# Reading a nanobody interface, one edit at a time

A tyrosine stands exposed in a loop of this target, at the edge of a helix, and much of the binding site is organized around it. The target is an HMA domain-containing protein from Microvirga, and the sequence shown may be only one domain of it. The binder is a nanobody, and both chains are numbered sequentially as written here.

Target sequence: MNRFQADNLFRIPKMMCASCVAALTSALHALDGVAHVEANLMARTVRVVSRHYESALLRTLREAGFPAEPVLQPLG

Starting binder sequence: QVQLQESGGGLVQPGGSLRLSCAASGSISSIYEMGWYRQTPGNQRELVATIDDEGETYYADSLKGRFTISRENAENTVYLQMNSLKPEDTAIYYCKYEPFPFYRNSKDYWGQGTQVTVSS

Modelled complex:
Amino acid sequence: MNRFQADNLFRIPKMMCASCVAALTSALHALDGVAHVEANLMARTVRVVSRHYESALLRTLREAGFPAEPVLQPLG
Amino acid sequence: QVQLQESGGGLVQPGGSLRLSCAASGSISSIYEMGWYRQTPGNQRELVATIDDEGETYYADSLKGRFTISRENAENTVYLQMNSLKPEDTAIYYCKYEPFPFYRNSKDYWGQGTQVTVSS
Repeated sequence: MNRFQADNLFRIPKMMCASCVAALTSALHALDGVAHVEANLMARTVRVVSRHYESALLRTLREAGFPAEPVLQPLG
Repeated sequence: QVQLQESGGGLVQPGGSLRLSCAASGSISSIYEMGWYRQTPGNQRELVATIDDEGETYYADSLKGRFTISRENAENTVYLQMNSLKPEDTAIYYCKYEPFPFYRNSKDYWGQGTQVTVSS
């Protein structure tokens, strides 16, 4: 159950408005296998549940005009 | 289960170069991505570069083209060539192995890290 989808959190500095959220959400859902996109405009973060590598999501966001940084938990 | 062995870290002068290696062993999937992350004390681990099983790469914007990720033809070893090193590149560099998400029982694997120190 746990590894059929990845759960990635990104910080997106250019996500400044509701139209930005709509645009990046549409770009992400254009990929097959994106199950959930949750934006937090105040934190400028987006959580993506999908069947894609972190890098594929980062590339998609960059190409849509929203360069992103992964938000990773410390190991250990 | 996958084991990752990083090597190639060390002490280098500003402007110098280092090449990091990461060899993966164990139950390697046919579809996967490997990458390098780095961490300084008190900060979260940040992405440096990734390369997938087809050779597609991704680089963090902050690198300004100074680092190159590559892979051996055997597909189980990746390299990070770091040129024009600066003191701010000082960090522990971690290798990550990410199997494609649709594999059952797959998880991300991390190496133990290799220290890179660029003395000013």

The structures and the binding outcomes below all come from computation, with outcomes judged from predicted interfaces, and none of it has been measured.

The tyrosine is target Y53. In the starting design, binder residues E33 (CDR1), D52 (CDR2), and E98 and F100 (CDR3) all lay against it. Next to it, target E54 and S55 open a helix that continues through L58, R59 and R62, and this stretch met CDR2. On the other side, the loop residue F4 and the strand residue A6 lay near CDR3. The site therefore mixes aromatic surface, one acidic residue and a pair of arginines.

Each variant below was built on the best design so far, called the reference.

## 1. I31F/Y58F/F102L

I31F/Y58F/F102L was predicted to strengthen binding to the target by a large margin, and it became the new reference. In CDR1, residue 31 only grazed target Y53 before and after the edit. In CDR2, Y58 had covered S55, L58, R59 and R62 and hydrogen-bonded to R62. F58 kept the coverage and lost the bond. In CDR3, residue 102 stayed at the fringe of F4. Phenylalanine may suit position 58 because it brings no hydroxyl into a mostly nonpolar contact, but the contacts do not account for so large a gain.

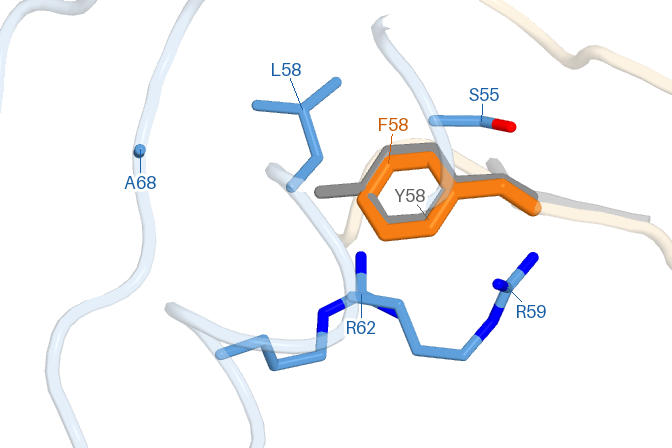
Close-up of Y58F, with the old side chain in gray, the new one in orange and target residues S55, L58, R59, R62 and A68 in blue. The close-ups each come from a single predicted structure, whose polar contacts are dashed; the text follows the consensus of the predictions, so the two can differ.

## 2. E56Q/P101M/L102E/Y103V

Relative to the reference, E56Q/P101M/L102E/Y103V seemed to strongly disfavor complex formation in the predictions, so the reference was kept. In CDR2, E56 had formed a salt bridge with target R59. In CDR3, P101 had nestled against Q5, A6 and R51, while L102 and Y103 skimmed F4. The variant could not be placed at the site with any confidence, so its new contacts are unknown. One likely cost was the charge lost in E56Q, since neutral glutamine cannot form a salt bridge with R59. The four edits came together, and none can be singled out.

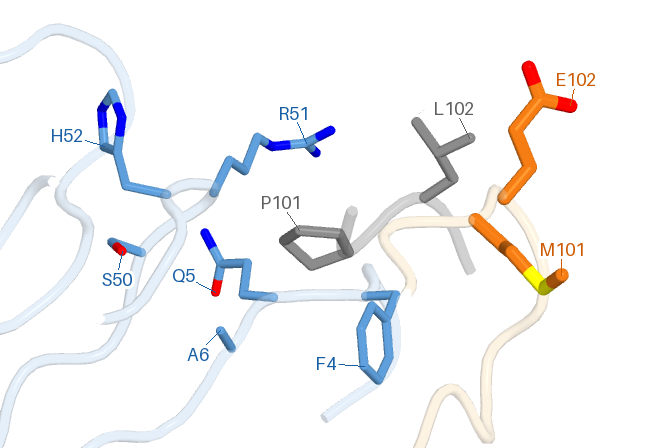
Close-up of P101M and L102E, with the variant laid onto the earlier design's pose, near target residues F4, Q5, A6, S50, R51 and H52.

## 3. F31E/F58Y/P101I/R104E

Under F31E/F58Y/P101I/R104E, predicted affinity for the target went down sharply, and the reference did not change. F58Y restored the starting residue at a position that covered target S55, L58, R59 and R62. F31 had grazed Y53, P101 had sat against Q5, A6 and R51, and R104 had rested on F4. No trustworthy placement emerged for the variant. F31E may have hurt by putting a negative charge beside an aromatic ring, though the shared loss cannot be divided among the edits.

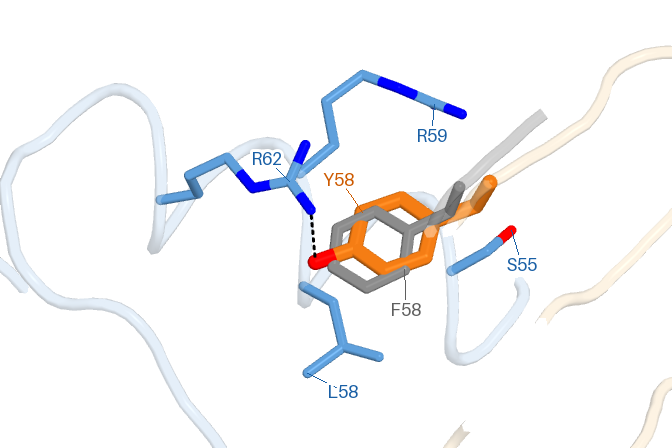
Close-up of F58Y beside target residues S55, L58, R59 and R62.

## 4. Y32E/E56P/E98F/Y103G

The predicted affinity of the Y32E/E56P/E98F/Y103G variant probably sank far below that of the reference, which was retained. Two of the edited residues had made polar contacts through their side chains: E56 paired with target R59, and E98 hydrogen-bonded to the backbone of target E54 while lying against Y53. Y32 had bonded to Y53 through its own backbone, and Y103 only skimmed F4. The model lost its grip on where this variant sits. Proline and phenylalanine have nonpolar side chains that cannot replace those polar contacts, which may be part of the reason.

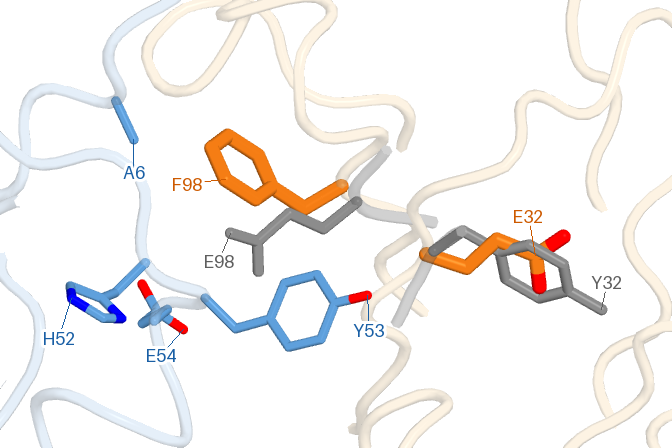
Close-up of E98F and Y32E near target residues A6, H52, Y53 and E54.

## 5. F31Y/Y32K/Y59L

Carrying F31Y/Y32K/Y59L, the binder was predicted to bind much worse than the reference, which stayed in place. In the reference, F31 brushed target Y53, Y32 bonded to Y53, and Y59 in CDR2 bonded to R62. Both of those hydrogen bonds came from the binder's backbone, so changing the side chains would not remove them directly. The variant's position could not be predicted reliably, and the known contacts do not explain the size of the drop.

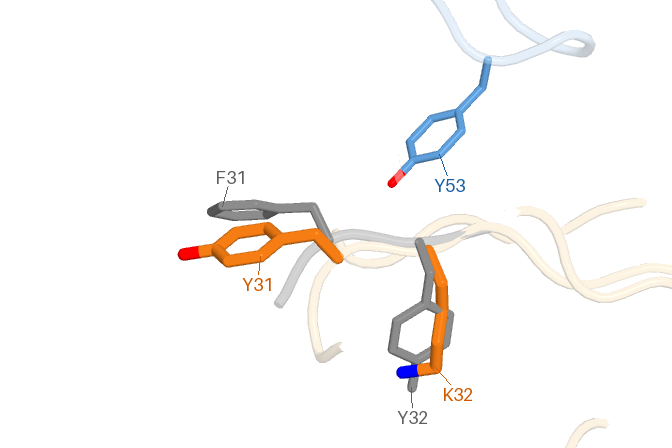
Close-up of Y32K and F31Y beside target residue Y53.

## 6. F58S/E98I/P101N

F58S/E98I/P101N was predicted to weaken binding to the target severely, and the reference carried on. All three positions had been busy: F58 covered target S55, L58, R59 and R62, E98 reached Y53 and the backbone of E54, and P101 sat against Q5, A6 and R51. With the edits, the predicted complex was too uncertain to read. Serine is probably too small and too polar to cover the surface that F58 had covered, but the other two edits may have contributed as much.

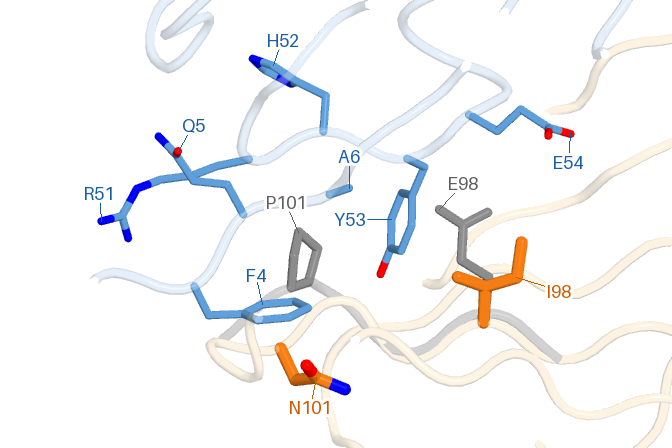
Close-up of P101N and E98I, with the variant laid onto the earlier design's pose, near target residues F4, Q5, A6, R51, H52, Y53 and E54.

## 7. T50V/Y103F/S106R

Relative to the reference, T50V/Y103F/S106R seemed to strongly disfavor complex formation in the predictions, and the reference was not replaced. Here the complex could still be modelled. V50 in CDR2 grazed target S55 just as T50 had, F103 skimmed F4 just as Y103 had, and residue 106 in CDR3 touched nothing lasting in either version. The losses lay elsewhere: L47 left P70, P101 left Q5, and R104 left F4. Why these edits would cause them, or so large a drop, is not evident from the contacts.

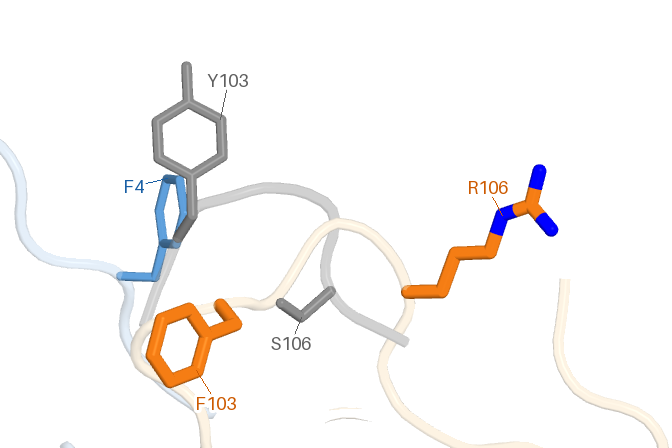
Close-up of S106R and Y103F beside target residue F4.

## 8. T50A/F58L/P101V

Under T50A/F58L/P101V, predicted affinity for the target went down by a wide margin, leaving the reference as it was. T50 had made only slight contact with target S55, whereas F58 covered S55, L58, R59 and R62, and P101 sat against Q5, A6 and R51. The variant gave no dependable picture of the interface. Leucine is nonpolar like phenylalanine but has no aromatic ring, which may matter at position 58. The test cannot separate that from the change at P101.

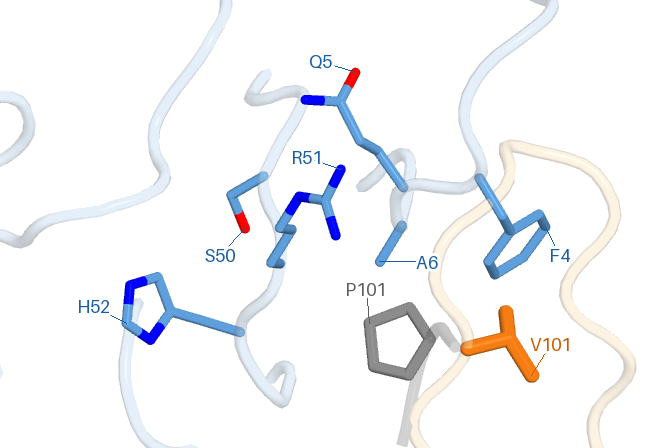
Close-up of P101V, with the variant laid onto the earlier design's pose, near target residues F4, Q5, A6, S50, R51 and H52.

## 9. T50I/E98I/F100I/L102M

The predicted affinity of the T50I/E98I/F100I/L102M variant probably sank below that of the reference, by a clear but not extreme amount, and the reference was kept. I50 gained contact with target S55, I100 still lay against Y53, and M102 moved from the fringe of F4 to that of Q5. I98 merely grazed E54, without the hydrogen bond E98 had made to its backbone. The binder also settled differently. E33 gained hydrogen bonds to the backbone of E54 and S55 but brought its negative charge near that of E54, while Y32, Y37 and K96 lost polar contacts with Y53 or E54. The likeliest reason is weaker polar anchoring around target E54.

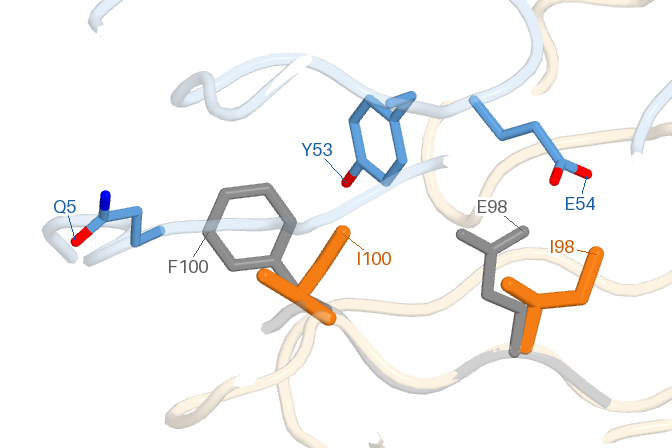
Close-up of F100I and E98I, with the old binder laid onto the new pose, near target residues Q5, Y53 and E54.

## 10. Y32L/Y59L/Y103R

Carrying Y32L/Y59L/Y103R, the binder was predicted to bind far worse than the reference, which remained the starting point for the next variant. Y32 and Y59 had used their backbones to bond to target Y53 and R62, and Y103 had only skimmed F4. The modelled complex was not reliable enough to show what replaced these contacts. Since leucine has a backbone too, the old contacts do not explain the loss.

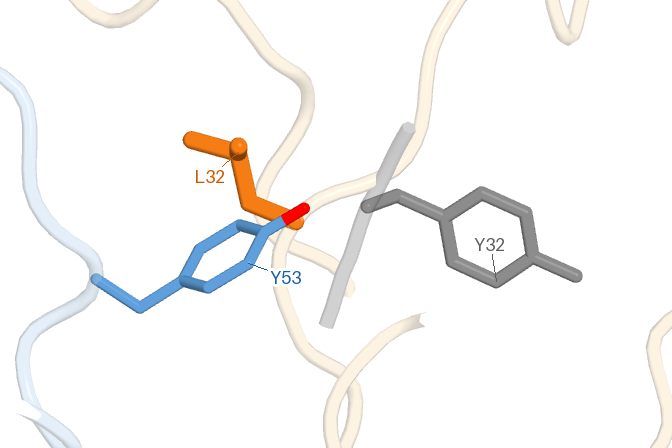
Close-up of Y32L, with the variant laid onto the earlier design's pose, beside target residue Y53.

## 11. E33Q/E98Y/P101D/L102F

E33Q/E98Y/P101D/L102F was predicted to weaken binding to the target greatly, so nothing was carried forward. E33 had lain against target Y53 and hydrogen-bonded to S55, E98 had met Y53 and the backbone of E54, and P101 had covered Q5, A6 and R51. L102F brought back the starting residue near F4. No believable arrangement of the variant was found. P101D may have cost packing by placing a charged side chain where a compact nonpolar one had touched A6, though three other edits came with it.

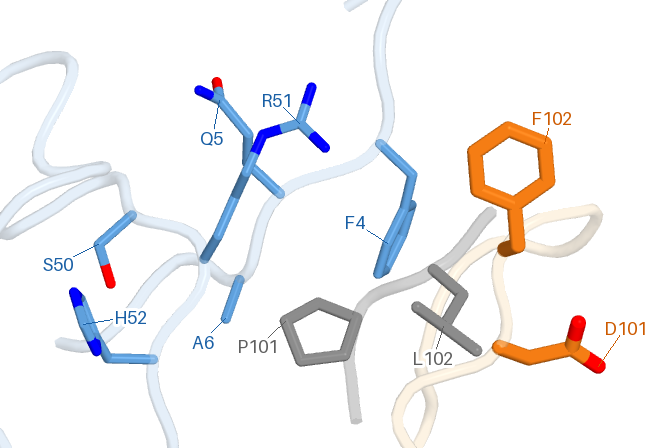
Close-up of P101D and L102F, with the variant laid onto the earlier design's pose, near target residues F4, Q5, A6, S50, R51 and H52.

## 12. F31E/R104E/D108R

Relative to the reference, F31E/R104E/D108R seemed to heavily disfavor complex formation in the predictions, and the reference held. The interface remained readable. E31 still grazed target Y53, and E104 still rested on F4. R108, late in CDR3, gained hydrogen bonds to N8 and to the backbone of D7. Meanwhile E98, which was not edited, lost its contact with Y53 and its bond to the backbone of E54. That loss may have contributed, and the new bonds at R108 evidently did not make up for the damage.

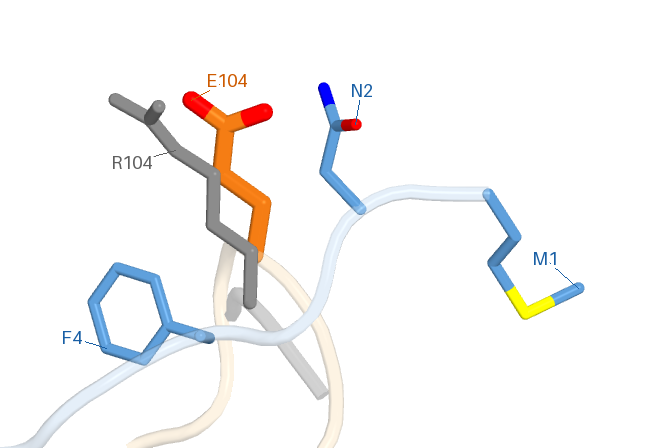
Close-up of R104E near target residues M1, N2 and F4.

## 13. T57S/F100L/P101L

Under T57S/F100L/P101L, predicted affinity for the target went down steeply, and the reference was unchanged. T57 had bonded to target R59 through its backbone, which serine also has. F100 had lain against Y53, and P101 against Q5, A6 and R51. The variant could not be positioned with confidence. F100L may have hurt because leucine has no aromatic ring to set against that of Y53, but P101L changed a neighboring contact at the same time.

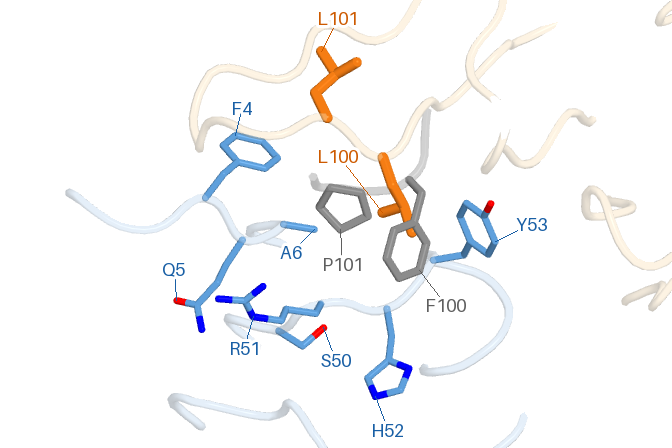
Close-up of P101L and F100L, with the variant laid onto the earlier design's pose, near target residues F4, Q5, A6, S50, R51, H52 and Y53.

## 14. E56D/E98R/F100Y

The predicted affinity of the E56D/E98R/F100Y variant probably rose clearly above that of the reference, and this variant took over as the reference. The binder shifted on the target. R98 formed a salt bridge with target E54 and a hydrogen bond to N8. Y100 lay against F4, A6 and Y53 and bonded to the backbone of E54, where F100 had met only Y53. There were costs: D56 lost the contact with R59, and Y32, Y37 and P101 each gave one up. E33 now hydrogen-bonded to the backbone of E54, with its negative charge close by. The opposite charges of R98 and E54 offer a plausible reason for the gain, though F100Y may share the credit.

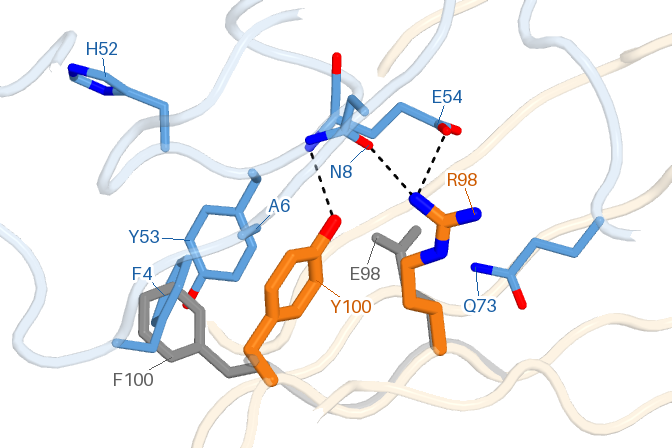
Close-up of F100Y and E98R, with the old binder laid onto the new pose, near target residues F4, A6, N8, H52, Y53, E54 and Q73.

## 15. F58I/R98T/Y100A

Carrying F58I/R98T/Y100A, the binder was predicted to bind much worse than the new reference, which was kept. The edits struck three well-used positions: F58 over target S55, L58, R59 and R62; R98 with its links to N8 and E54; and Y100 against F4, A6 and Y53. No secure placement survived. Alanine has neither the ring nor the hydroxyl of tyrosine, so Y100A probably gave up much of that contact, but the share due to each edit is unknown.

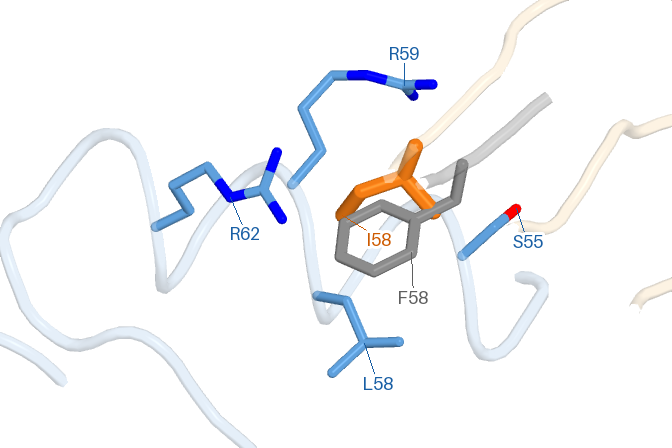
Close-up of F58I beside target residues S55, L58, R59 and R62.

## 16. R98Q/P101W/S106W

R98Q/P101W/S106W was predicted to weaken binding to the target drastically, and the reference stood. Q98 made no lasting contact, so both the salt bridge with target E54 and the bond to N8 disappeared. The two tryptophans added little: W101 grazed R3, F4 and Q5, and W106 grazed D7. L102 also came away from F4. A likely factor is that glutamine carries no charge to pair with E54.

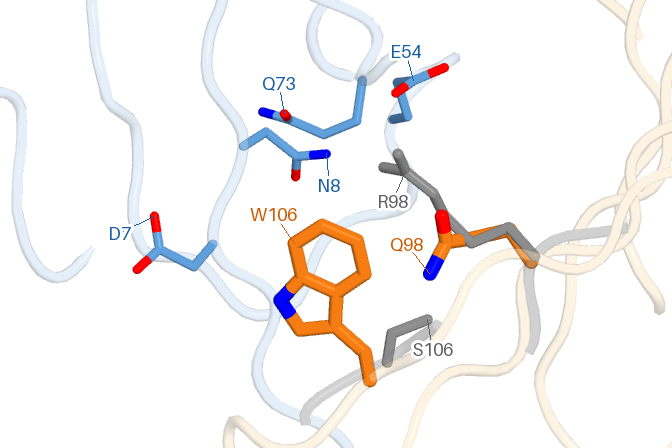
Close-up of R98Q and S106W near target residues D7, N8, E54 and Q73.

## 17. Y32N/E33S/P99A/D108R

Relative to the reference, Y32N/E33S/P99A/D108R seemed to favor complex formation clearly in the predictions, and it was carried forward. S33 only grazed target Y53, giving up the hydrogen bonds E33 had made to E54 and S55. N32 still brushed Y53, residue 99 touched nothing before or after, and R108 came to the fringe of D7 and N8. Elsewhere, binder E54 formed a salt bridge with target R3, and D56 now paired with R59 and bonded to S55, while Y100 lost its bond to the backbone of E54. E33S may have helped by removing a negative charge from beside target E54, but no variant tested it alone.

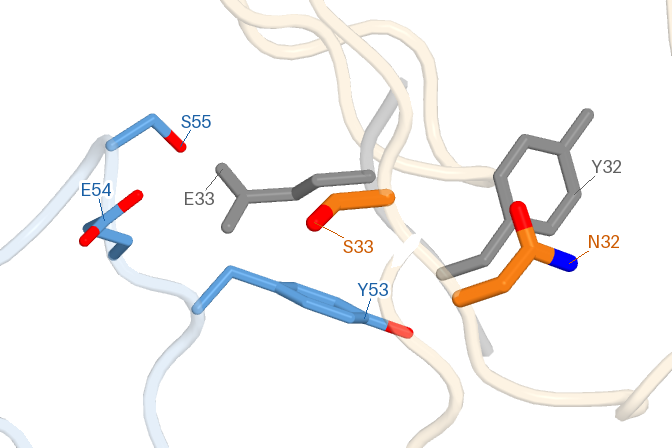
Close-up of E33S and Y32N near target residues Y53, E54 and S55.

## The best design

The last variant was the best overall, and its predicted binding was far better than that of the starting design. It combines I31F, Y32N, E33S, E56D, Y58F, E98R, P99A, F100Y, F102L and D108R.

Final binder sequence: QVQLQESGGGLVQPGGSLRLSCAASGSISSFNSMGWYRQTPGNQRELVATIDDEGDTFYADSLKGRFTISRENAENTVYLQMNSLKPEDTAIYYCKYRAYPLYRNSKRYWGQGTQVTVSS

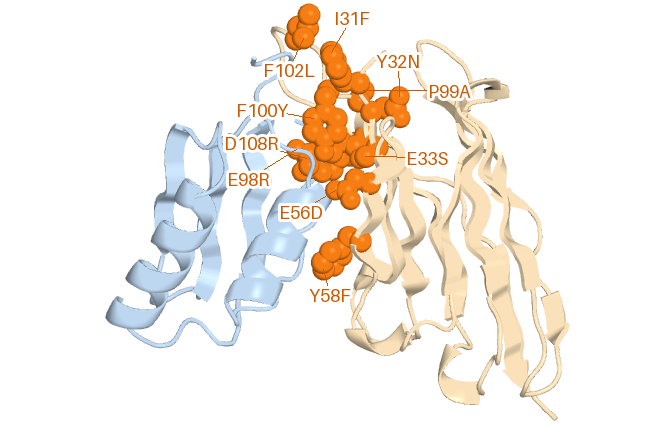
The whole final complex, with the target in pale blue, the binder in pale orange and the side chains that differ from the start shown as orange spheres.

## What this target wants from a binder

The predictions favor an aromatic center with matched charges around it. At binder position 58, phenylalanine covers target S55, L58, R59 and R62. Tyrosine, serine, leucine and isoleucine there all appeared in variants that fell far behind. Position 100 also favors an aromatic residue, with tyrosine reaching F4, A6 and Y53, while isoleucine, leucine and alanine came with losses. Phenylalanine at position 31 is favored too, and in the final model it lies against R3, F4 and Y53.

Charge needs to match its surroundings. Position 56 favors an acidic residue facing R59, and position 98 favors arginine, which in the final model bonds to N8 and the backbone of D7 while neighboring K96 pairs with target E54. Uncharged replacements at 98 always came with losses. Serine at position 33 was accepted, perhaps because it keeps negative charge away from target E54.

P101 is best left alone: seven different replacements all sat in losing variants. Changes at T50, Y59, Y103 and R104 fared no better, though always alongside other edits. D108R appeared in both a losing and a winning variant, so its value seems to depend on its company. Nearly every edit was tested in a group, so these preferences are good first guesses for a new design, and single changes would be needed to confirm them.